Mutations in a minibinder against an actinomycete NAD(P)H-dependent oxidoreductase

The binder covers a surface of the oxidoreductase formed by one helix, the neighbouring strands and the loops around them, where nonpolar side chains lie among charged ones. The binder has 73 residues in three helices. Structures and outcomes alike are computed rather than measured, each effect coming from a comparison of predicted interfaces.

Target sequence: MTTLGYIVGSLSRDSINRRLAQALVAAAPTGCEFVEIPIVGLPQYNPDHDHMYPPAAARLKALIETVDGVVVVTPEYNRTFPGALKNAIDFASRPWGETSWTGKPVALLGTGLNSAGTAVAQSHLRSVLTYCGAQVLGLPETCVPWSEDLFDADGRPSATLSDQLTSFLVATLAHTRRYAA

Starting binder sequence: SEEAEIYEAEKELMKQLIKRMKNPKKRKQALKVMERLKEHPDPRVAGVGQKMLIFARAYMKLKKKQREEEAAN

Folding the sequences together gives this model.
Amino acid sequence: MTTLGYIVGSLSRDSINRRLAQALVAAAPTGCEFVEIPIVGLPQYNPDHDHMYPPAAARLKALIETVDGVVVVTPEYNRTFPGALKNAIDFASRPWGETSWTGKPVALLGTGLNSAGTAVAQSHLRSVLTYCGAQVLGLPETCVPWSEDLFDADGRPSATLSDQLTSFLVATLAHTRRYAA
Amino acid sequence: SEEAEIYEAEKELMKQLIKRMKNPKKRKQALKVMERLKEHPDPRVAGVGQKMLIFARAYMKLKKKQREEEAAN
């Protein structure tokens, strides 16, 4: 059994990236389970708090450390990933010497309104998470341009999206199992 | 609500820690996380860690006793 944590990078309850995350969870094969790692309720990161970490940040770190790998499902806000997601990454990278990211297998996906489908946000995330010590999956790049046709009237993913999510999960699970401690 | 999401996250964390502690390959990491939670200055966070460690110690003692009884037979 491989346990993947997933982080939805948007705080909006109606985010298209939450819909994408739900479709990913529904596509989980035998031997894979998903656990949400919520980023809601985090205060703004401030290193003055490293000696007395906020409870929400302590729970965030514990969830990241407990799962075998982490999937980040991100929108693209203003040509990068959201500030709330960066805030969560910062909390999980601290206190100094206690980063939750060292050696953690990570994979990225996202959907966005432009044709790049969050490619710039994912490029920035790779740089940040690699610097924090995570093992970020290089391929495939799963950048999904949003369209009305991604989901049918019943909320089921299109055949094209289903194939993308399946390919993503195969690669993510292989990556996670290779590098999970 | 935000409180409901926090409660669900805590419940899921406890579930995952129990599952991993029962797996010998994952046990050491799970115990390390439980100890870190117990040492947290916030009483609610520390209480979660303490409850988890009490369960973990009881479980390991039971498994040790089972192994000793099997070896004696």

All mutations are in the binder. Each mutant is built on and compared with the incumbent, the best design so far.

A9V/K19L, in helix 1, comes out ahead of the starting design in the prediction. V9 keeps alanine's contact with target P38 and also reaches target R59, plausibly filling more space. L19 gives up a salt bridge to target E33, which binder K15 takes over, while binder Q16 gains a hydrogen bond to target T3. Neither mutation can be credited alone, and both are carried forward.

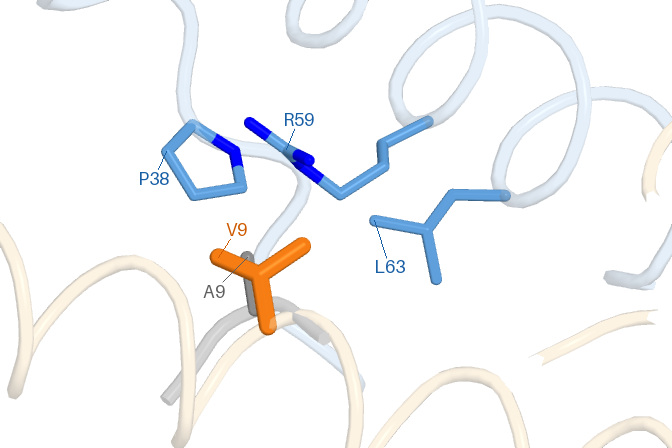
A9V beside target P38, R59 and L63, with the old side chain gray, the new one orange and target residues blue, as in all close-ups. Throughout, dashed lines are the polar contacts of just the one model drawn; only those that persist from model to model count as bonds in the text.

H40V/D42M, in the loop between helices 2 and 3, is a far poorer predicted binder. Both original residues rest against target P55, and H40 hydrogen-bonds to the backbone of target Y53. The mutant cannot be placed reliably on the target. Valine's inability to form that bond may contribute, as may the loss of an aspartate that could stabilise the loop.

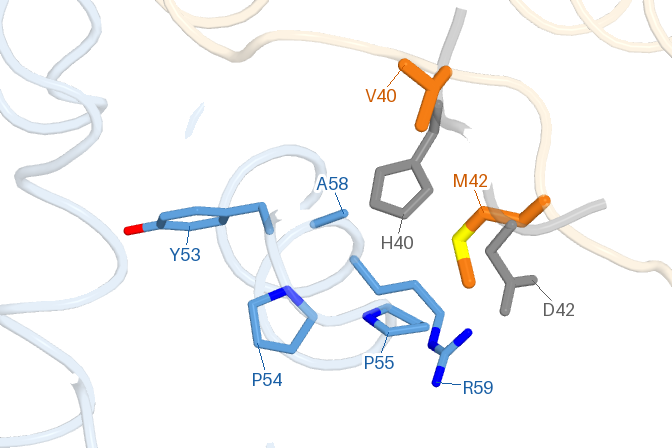
H40V/D42M overlaid on the earlier pose, near target Y53, P55 and A58.

L13V/Q29S/H40R is level with the incumbent by the score and is not kept. V13 touches target A62 and L63 as leucine does, while S29 loses a hydrogen bond to the backbone of target E65. R40 exchanges histidine's contacts for packing on target A58 and a salt bridge to target E98, although it sits near the like charge of target K61. Gains and losses may cancel.

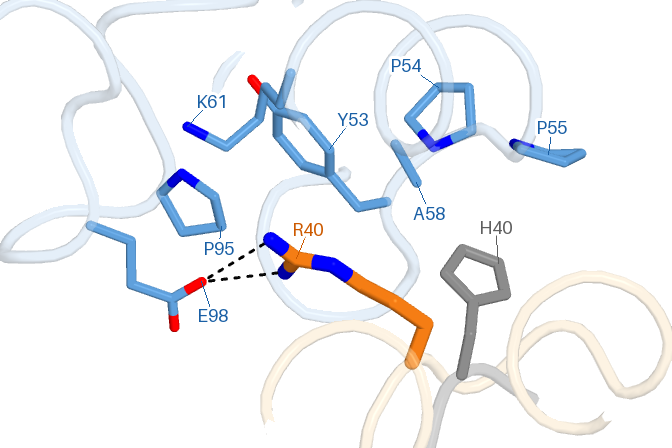
H40R with target Y53, P55, A58, K61 and E98.

Q16L, in helix 1, is a better predicted binder and becomes the incumbent. Glutamine hydrogen-bonds to target T3 and E33 and touches target V35; leucine forgoes the bonds and lies against T3 and V35. The gain comes despite the loss of the salt bridge from binder K15 to target E33, suggesting that this patch rewards nonpolar packing more than polar pairing.

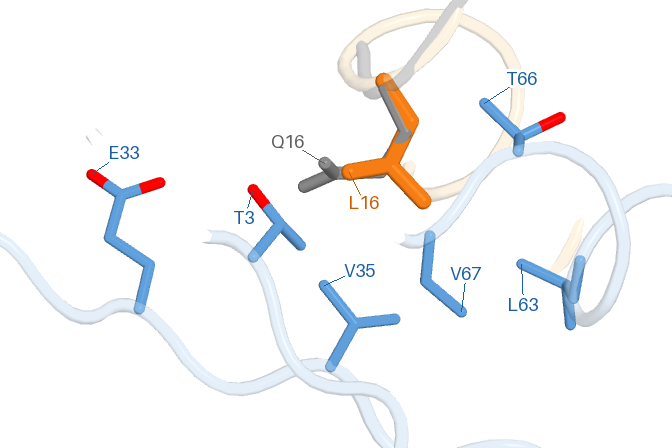
Q16L among target T3, E33, V35 and V67.

R20D/K26R falls far behind in the prediction. In the incumbent, R20 in helix 1 and K26 in helix 2 both form salt bridges with target D68, and they hydrogen-bond to the backbones of target T66 and A180, respectively. No dependable binding mode emerges for the mutant. Since position 26 stays positive, repulsion between D20 and target D68 is the likelier cause.

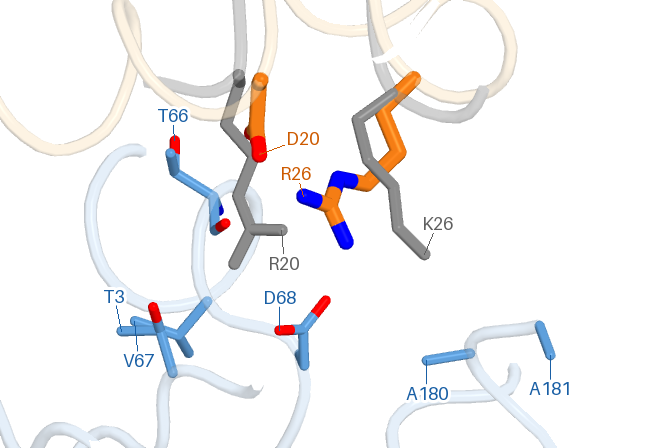
R20D/K26R superimposed on the earlier pose, near target T66, D68 and A180.

E10D/L17M/H40P is greatly inferior by the score. E10 only grazes target R59, L17 lies on target T66, and H40 bonds to the backbone of target Y53; after mutation the model is unsure where the binder sits. Proline cannot donate that hydrogen bond and may distort the loop, but the three effects cannot be separated.

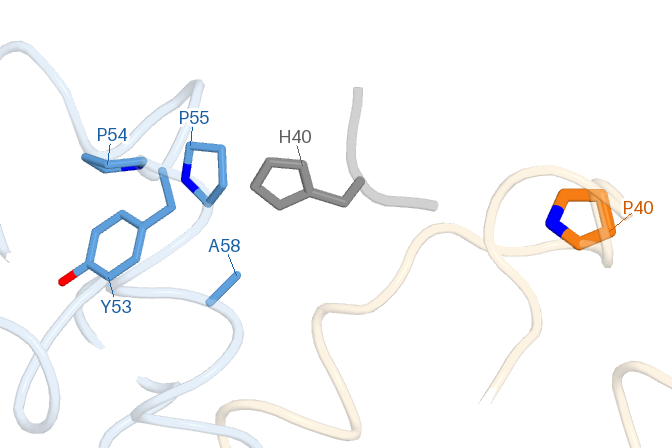
H40P overlaid on the earlier pose, beside target Y53, P54, P55 and A58.

With L13W/L17D, the design is a much poorer predicted binder. These helix 1 leucines cover A62, L63 and T66 on the target helix, and without them the placement is uncertain. Tryptophan may be too bulky, and aspartate would probably bury a charge.

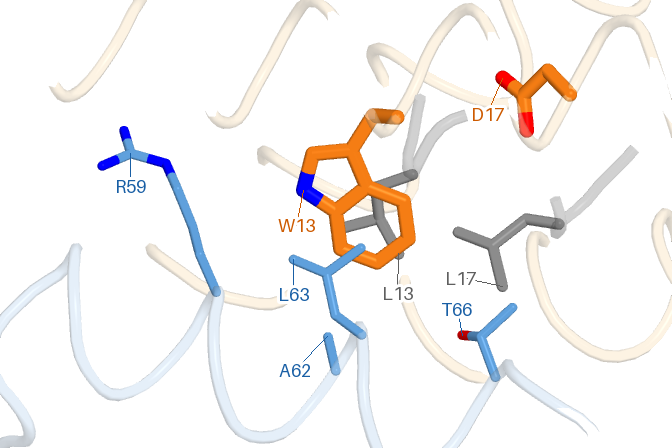
L13W/L17D facing target R59, A62, L63 and T66.

V9E/L16K comes out far behind in the prediction. V9 contacts target P38 and R59, and L16 contacts target T3 and V35. The mutant yields no trustworthy pose, presumably because charged groups suit these packing sites poorly, even with opposite charges nearby on the target.

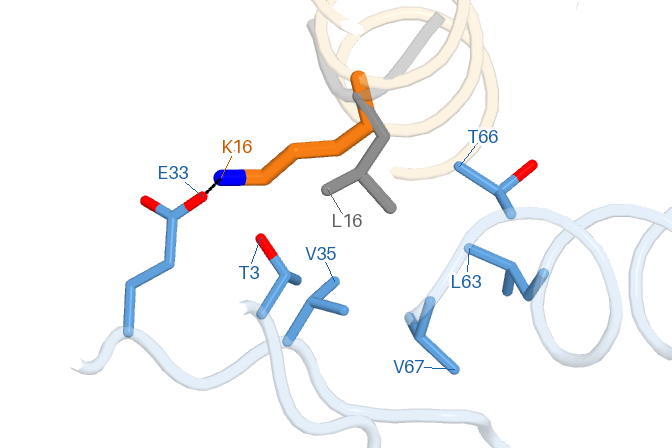
L16K near target T3, E33, V35 and V67.

R36L, in helix 2, is far inferior by the score. Arginine forms a salt bridge with target E65, though it lies close to target K61. Leucine touches target W96 instead, and binder L16 slips from target V35 to T66. The salt bridge appears to be worth more than the new nonpolar contact and the relief of repulsion.

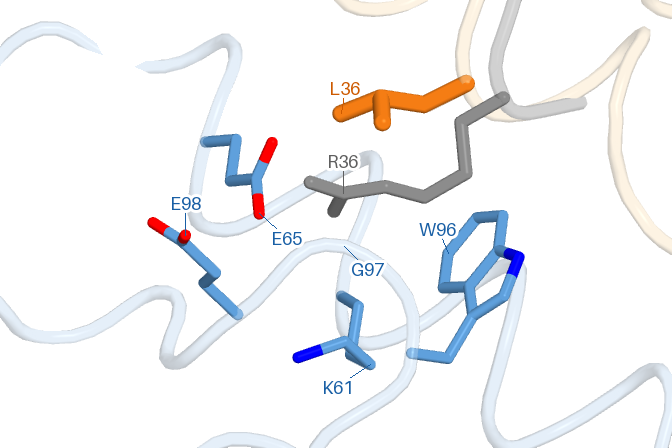
R36L with target K61, E65 and W96.

L17Q leaves the design far behind in the prediction. Leucine's packing against target T66 gives way to a complex that cannot be modelled with confidence. Because this mutation stands alone, it shows that position 17 is sensitive, and it may help explain the earlier results with aspartate and methionine there.

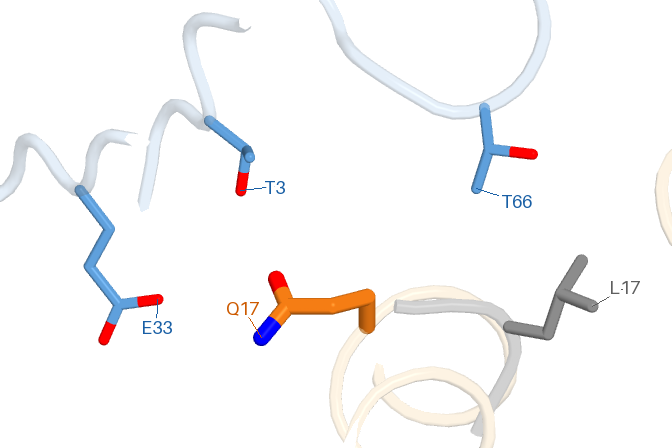
L17Q laid over the earlier pose, near target T3, E33 and T66.

E10R/L37F is a much poorer predicted binder. Like glutamate, R10 hardly reaches target R59, but it brings a like charge to that area. In helix 2, F37 extends leucine's contact with target A62 to A58, while binder L16 loses target V35. Repulsion or a wedging ring could be responsible; the contacts do not settle which.

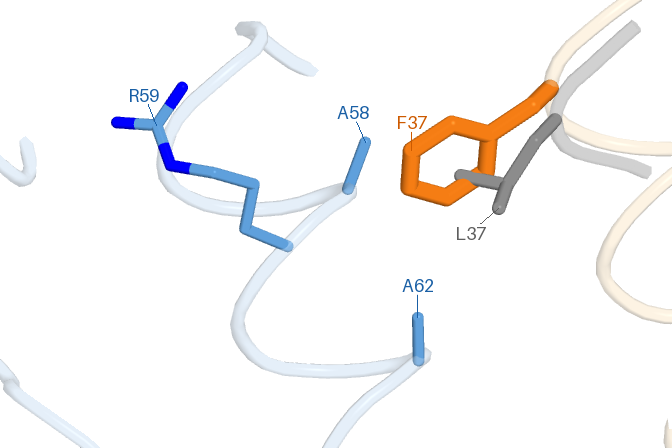
L37F opposite target A58, R59 and A62.

E8K/E10D/R20Q, all in helix 1, is superior by the score. Position 8 has no lasting target contact in either form. D10 packs against target R59 and forms a salt bridge that the longer glutamate does not. Q20 retains arginine's packing and backbone hydrogen bond at target T66, and meets target D68 with a hydrogen bond in place of a salt bridge. Binder E12 and L16 pick up target V35 and V67, respectively. The new R59 pairing is a plausible but unisolated source of the gain, and all three mutations pass into the incumbent.

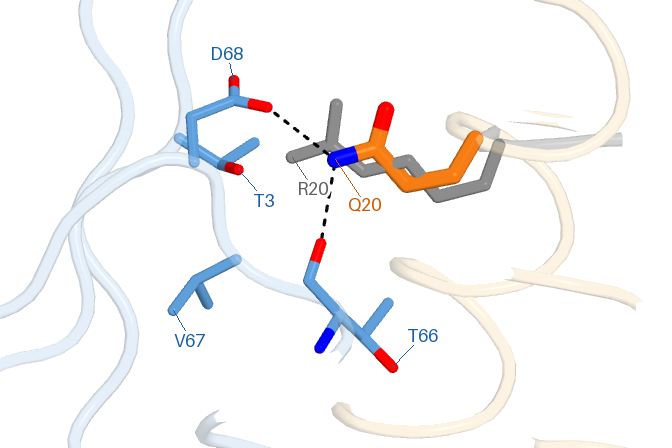
R20Q beside target T3, T66, V67 and D68.

Y7E/E12A, also in helix 1, ties with the incumbent in the prediction and is set aside. Position 7 stays clear of the target, and A12 loses most of glutamate's contact with target V35, which therefore seems to matter little.

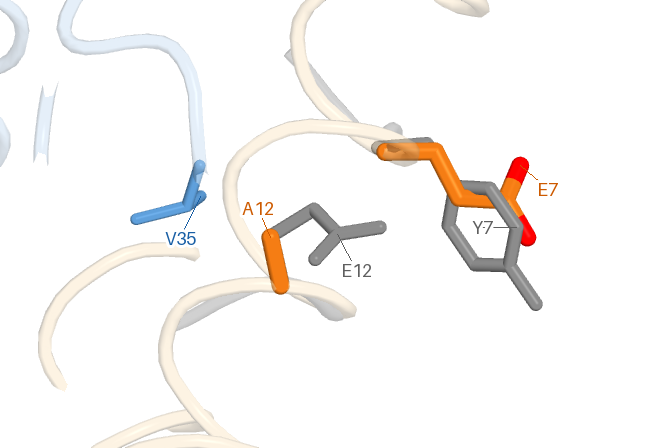
E12A and Y7E, with target V35.

R36F/V45Y is far inferior by the score. F36 spreads over target Y53, A58 and K61 but cannot form the salt bridge to target E65. In helix 3, Y45 keeps valine's contact with target P55 and adds a hydrogen bond to target R59, while binder Q20 loses its bond to target D68. The parallel with R36L points to the missing salt bridge, although tyrosine may share the cost.

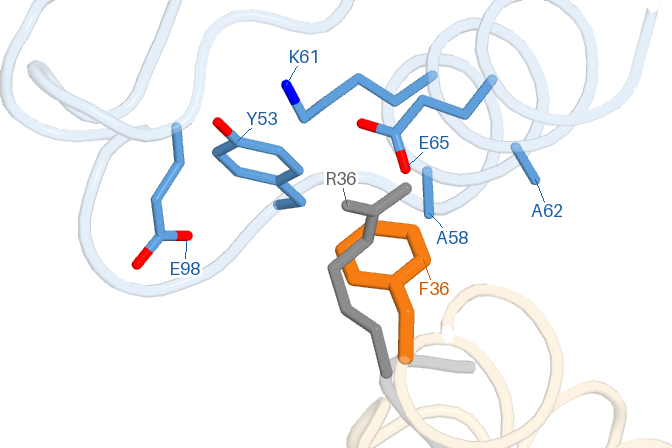
R36F among target Y53, A58, K61 and E65.

E12A/F55Y/Q66N is neither a better nor a poorer predicted binder, and the incumbent stays. A12 again only brushes target V35, and binder positions 55 and 66, in helix 3, make no persistent target contact before or after.

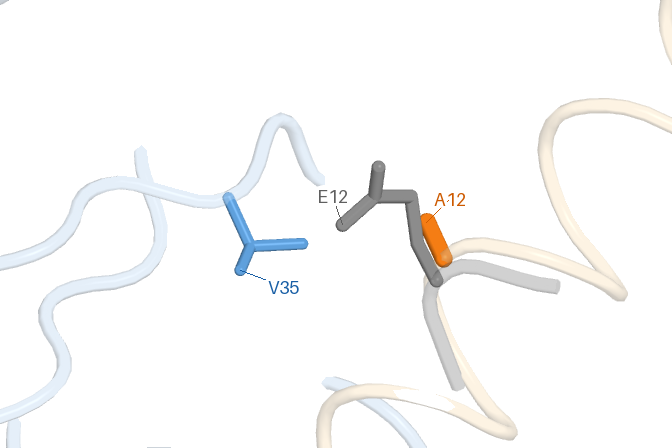
E12A next to target V35.

R44D, in helix 3, makes no appreciable difference in the prediction and is not adopted. It removes a positive charge near target R59, but aspartate scarcely reaches that residue. The apparent repulsion probably costs little.

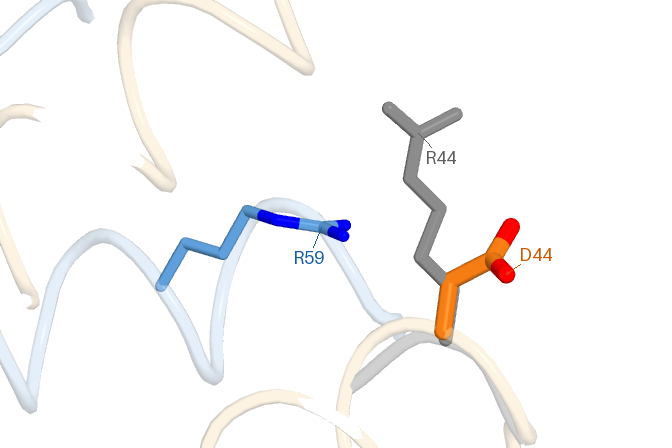
R44D and target R59.

L16F/K25E is a far poorer predicted binder. F16 adds target L63 and T66 to leucine's contacts with T3, V35 and V67, and E25 in helix 2 just grazes target M1, where lysine has no stable contact. The binder shifts, however: V9 leaves target P38, and Q20 loses its bond to the backbone of target T66. The ring may pry helix 1 out of place, though K25E is not tested separately.

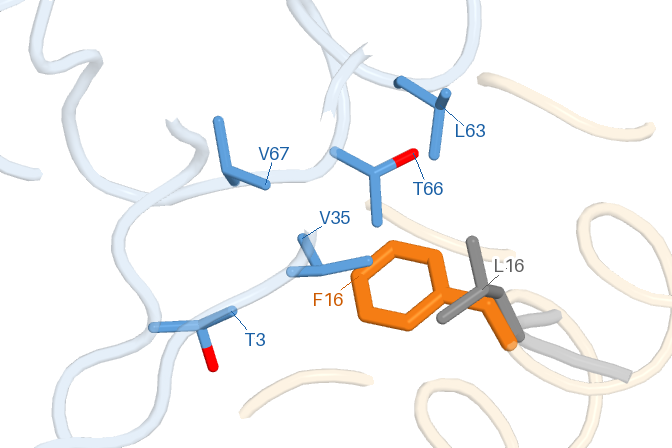
L16F with the old binder overlaid on the new pose, near target T3, V35, L63, T66 and V67.

The best design overall carries E8K/A9V/E10D/Q16L/K19L/R20Q. It comes out far ahead of the start in the prediction, and its interface is modelled with confidence.

Final binder sequence: SEEAEIYKVDKELMKLLILQMKNPKKRKQALKVMERLKEHPDPRVAGVGQKMLIFARAYMKLKKKQREEEAAN

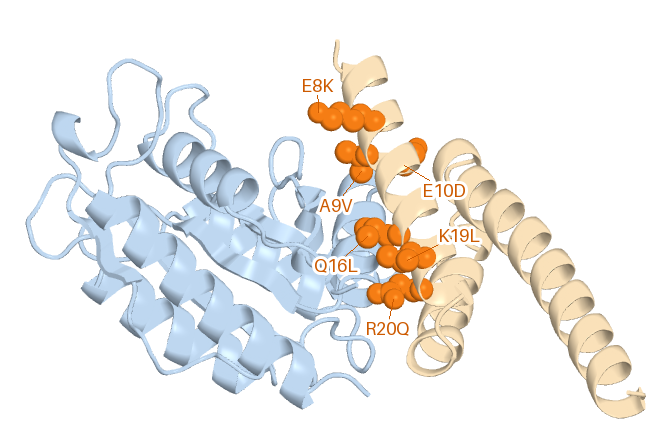
The final complex, with the target pale blue, the binder pale orange and side chains that differ from the start as orange spheres.

The predictions favor a strip of moderately sized aliphatic side chains along binder helix 1: V9 on target P38 and R59, L13 on A62 and L63, L16 on T3, V35 and V67, and L17 on T66. Binder V33 and L37 complete the cover of target A62. Single mutations most directly support leucine at 16 and 17.

Around this strip, the predictions favor polar partners: binder R36 for target E65, D10 for target R59, and Q20 and K26 for target D68. Binder position 40 appears to need a hydrogen-bond donor, either histidine or arginine, with D42 and V45 nearby on target P55. Binder positions 7, 12, 44, 55 and 66 tolerate the changes tried. The predictions disfavor glutamine at 17 and nonpolar replacements for R36 and, on the less direct evidence of combined mutations, charges within the aliphatic strip, an acid at 20, and aromatic rings at 13, 16 or 37.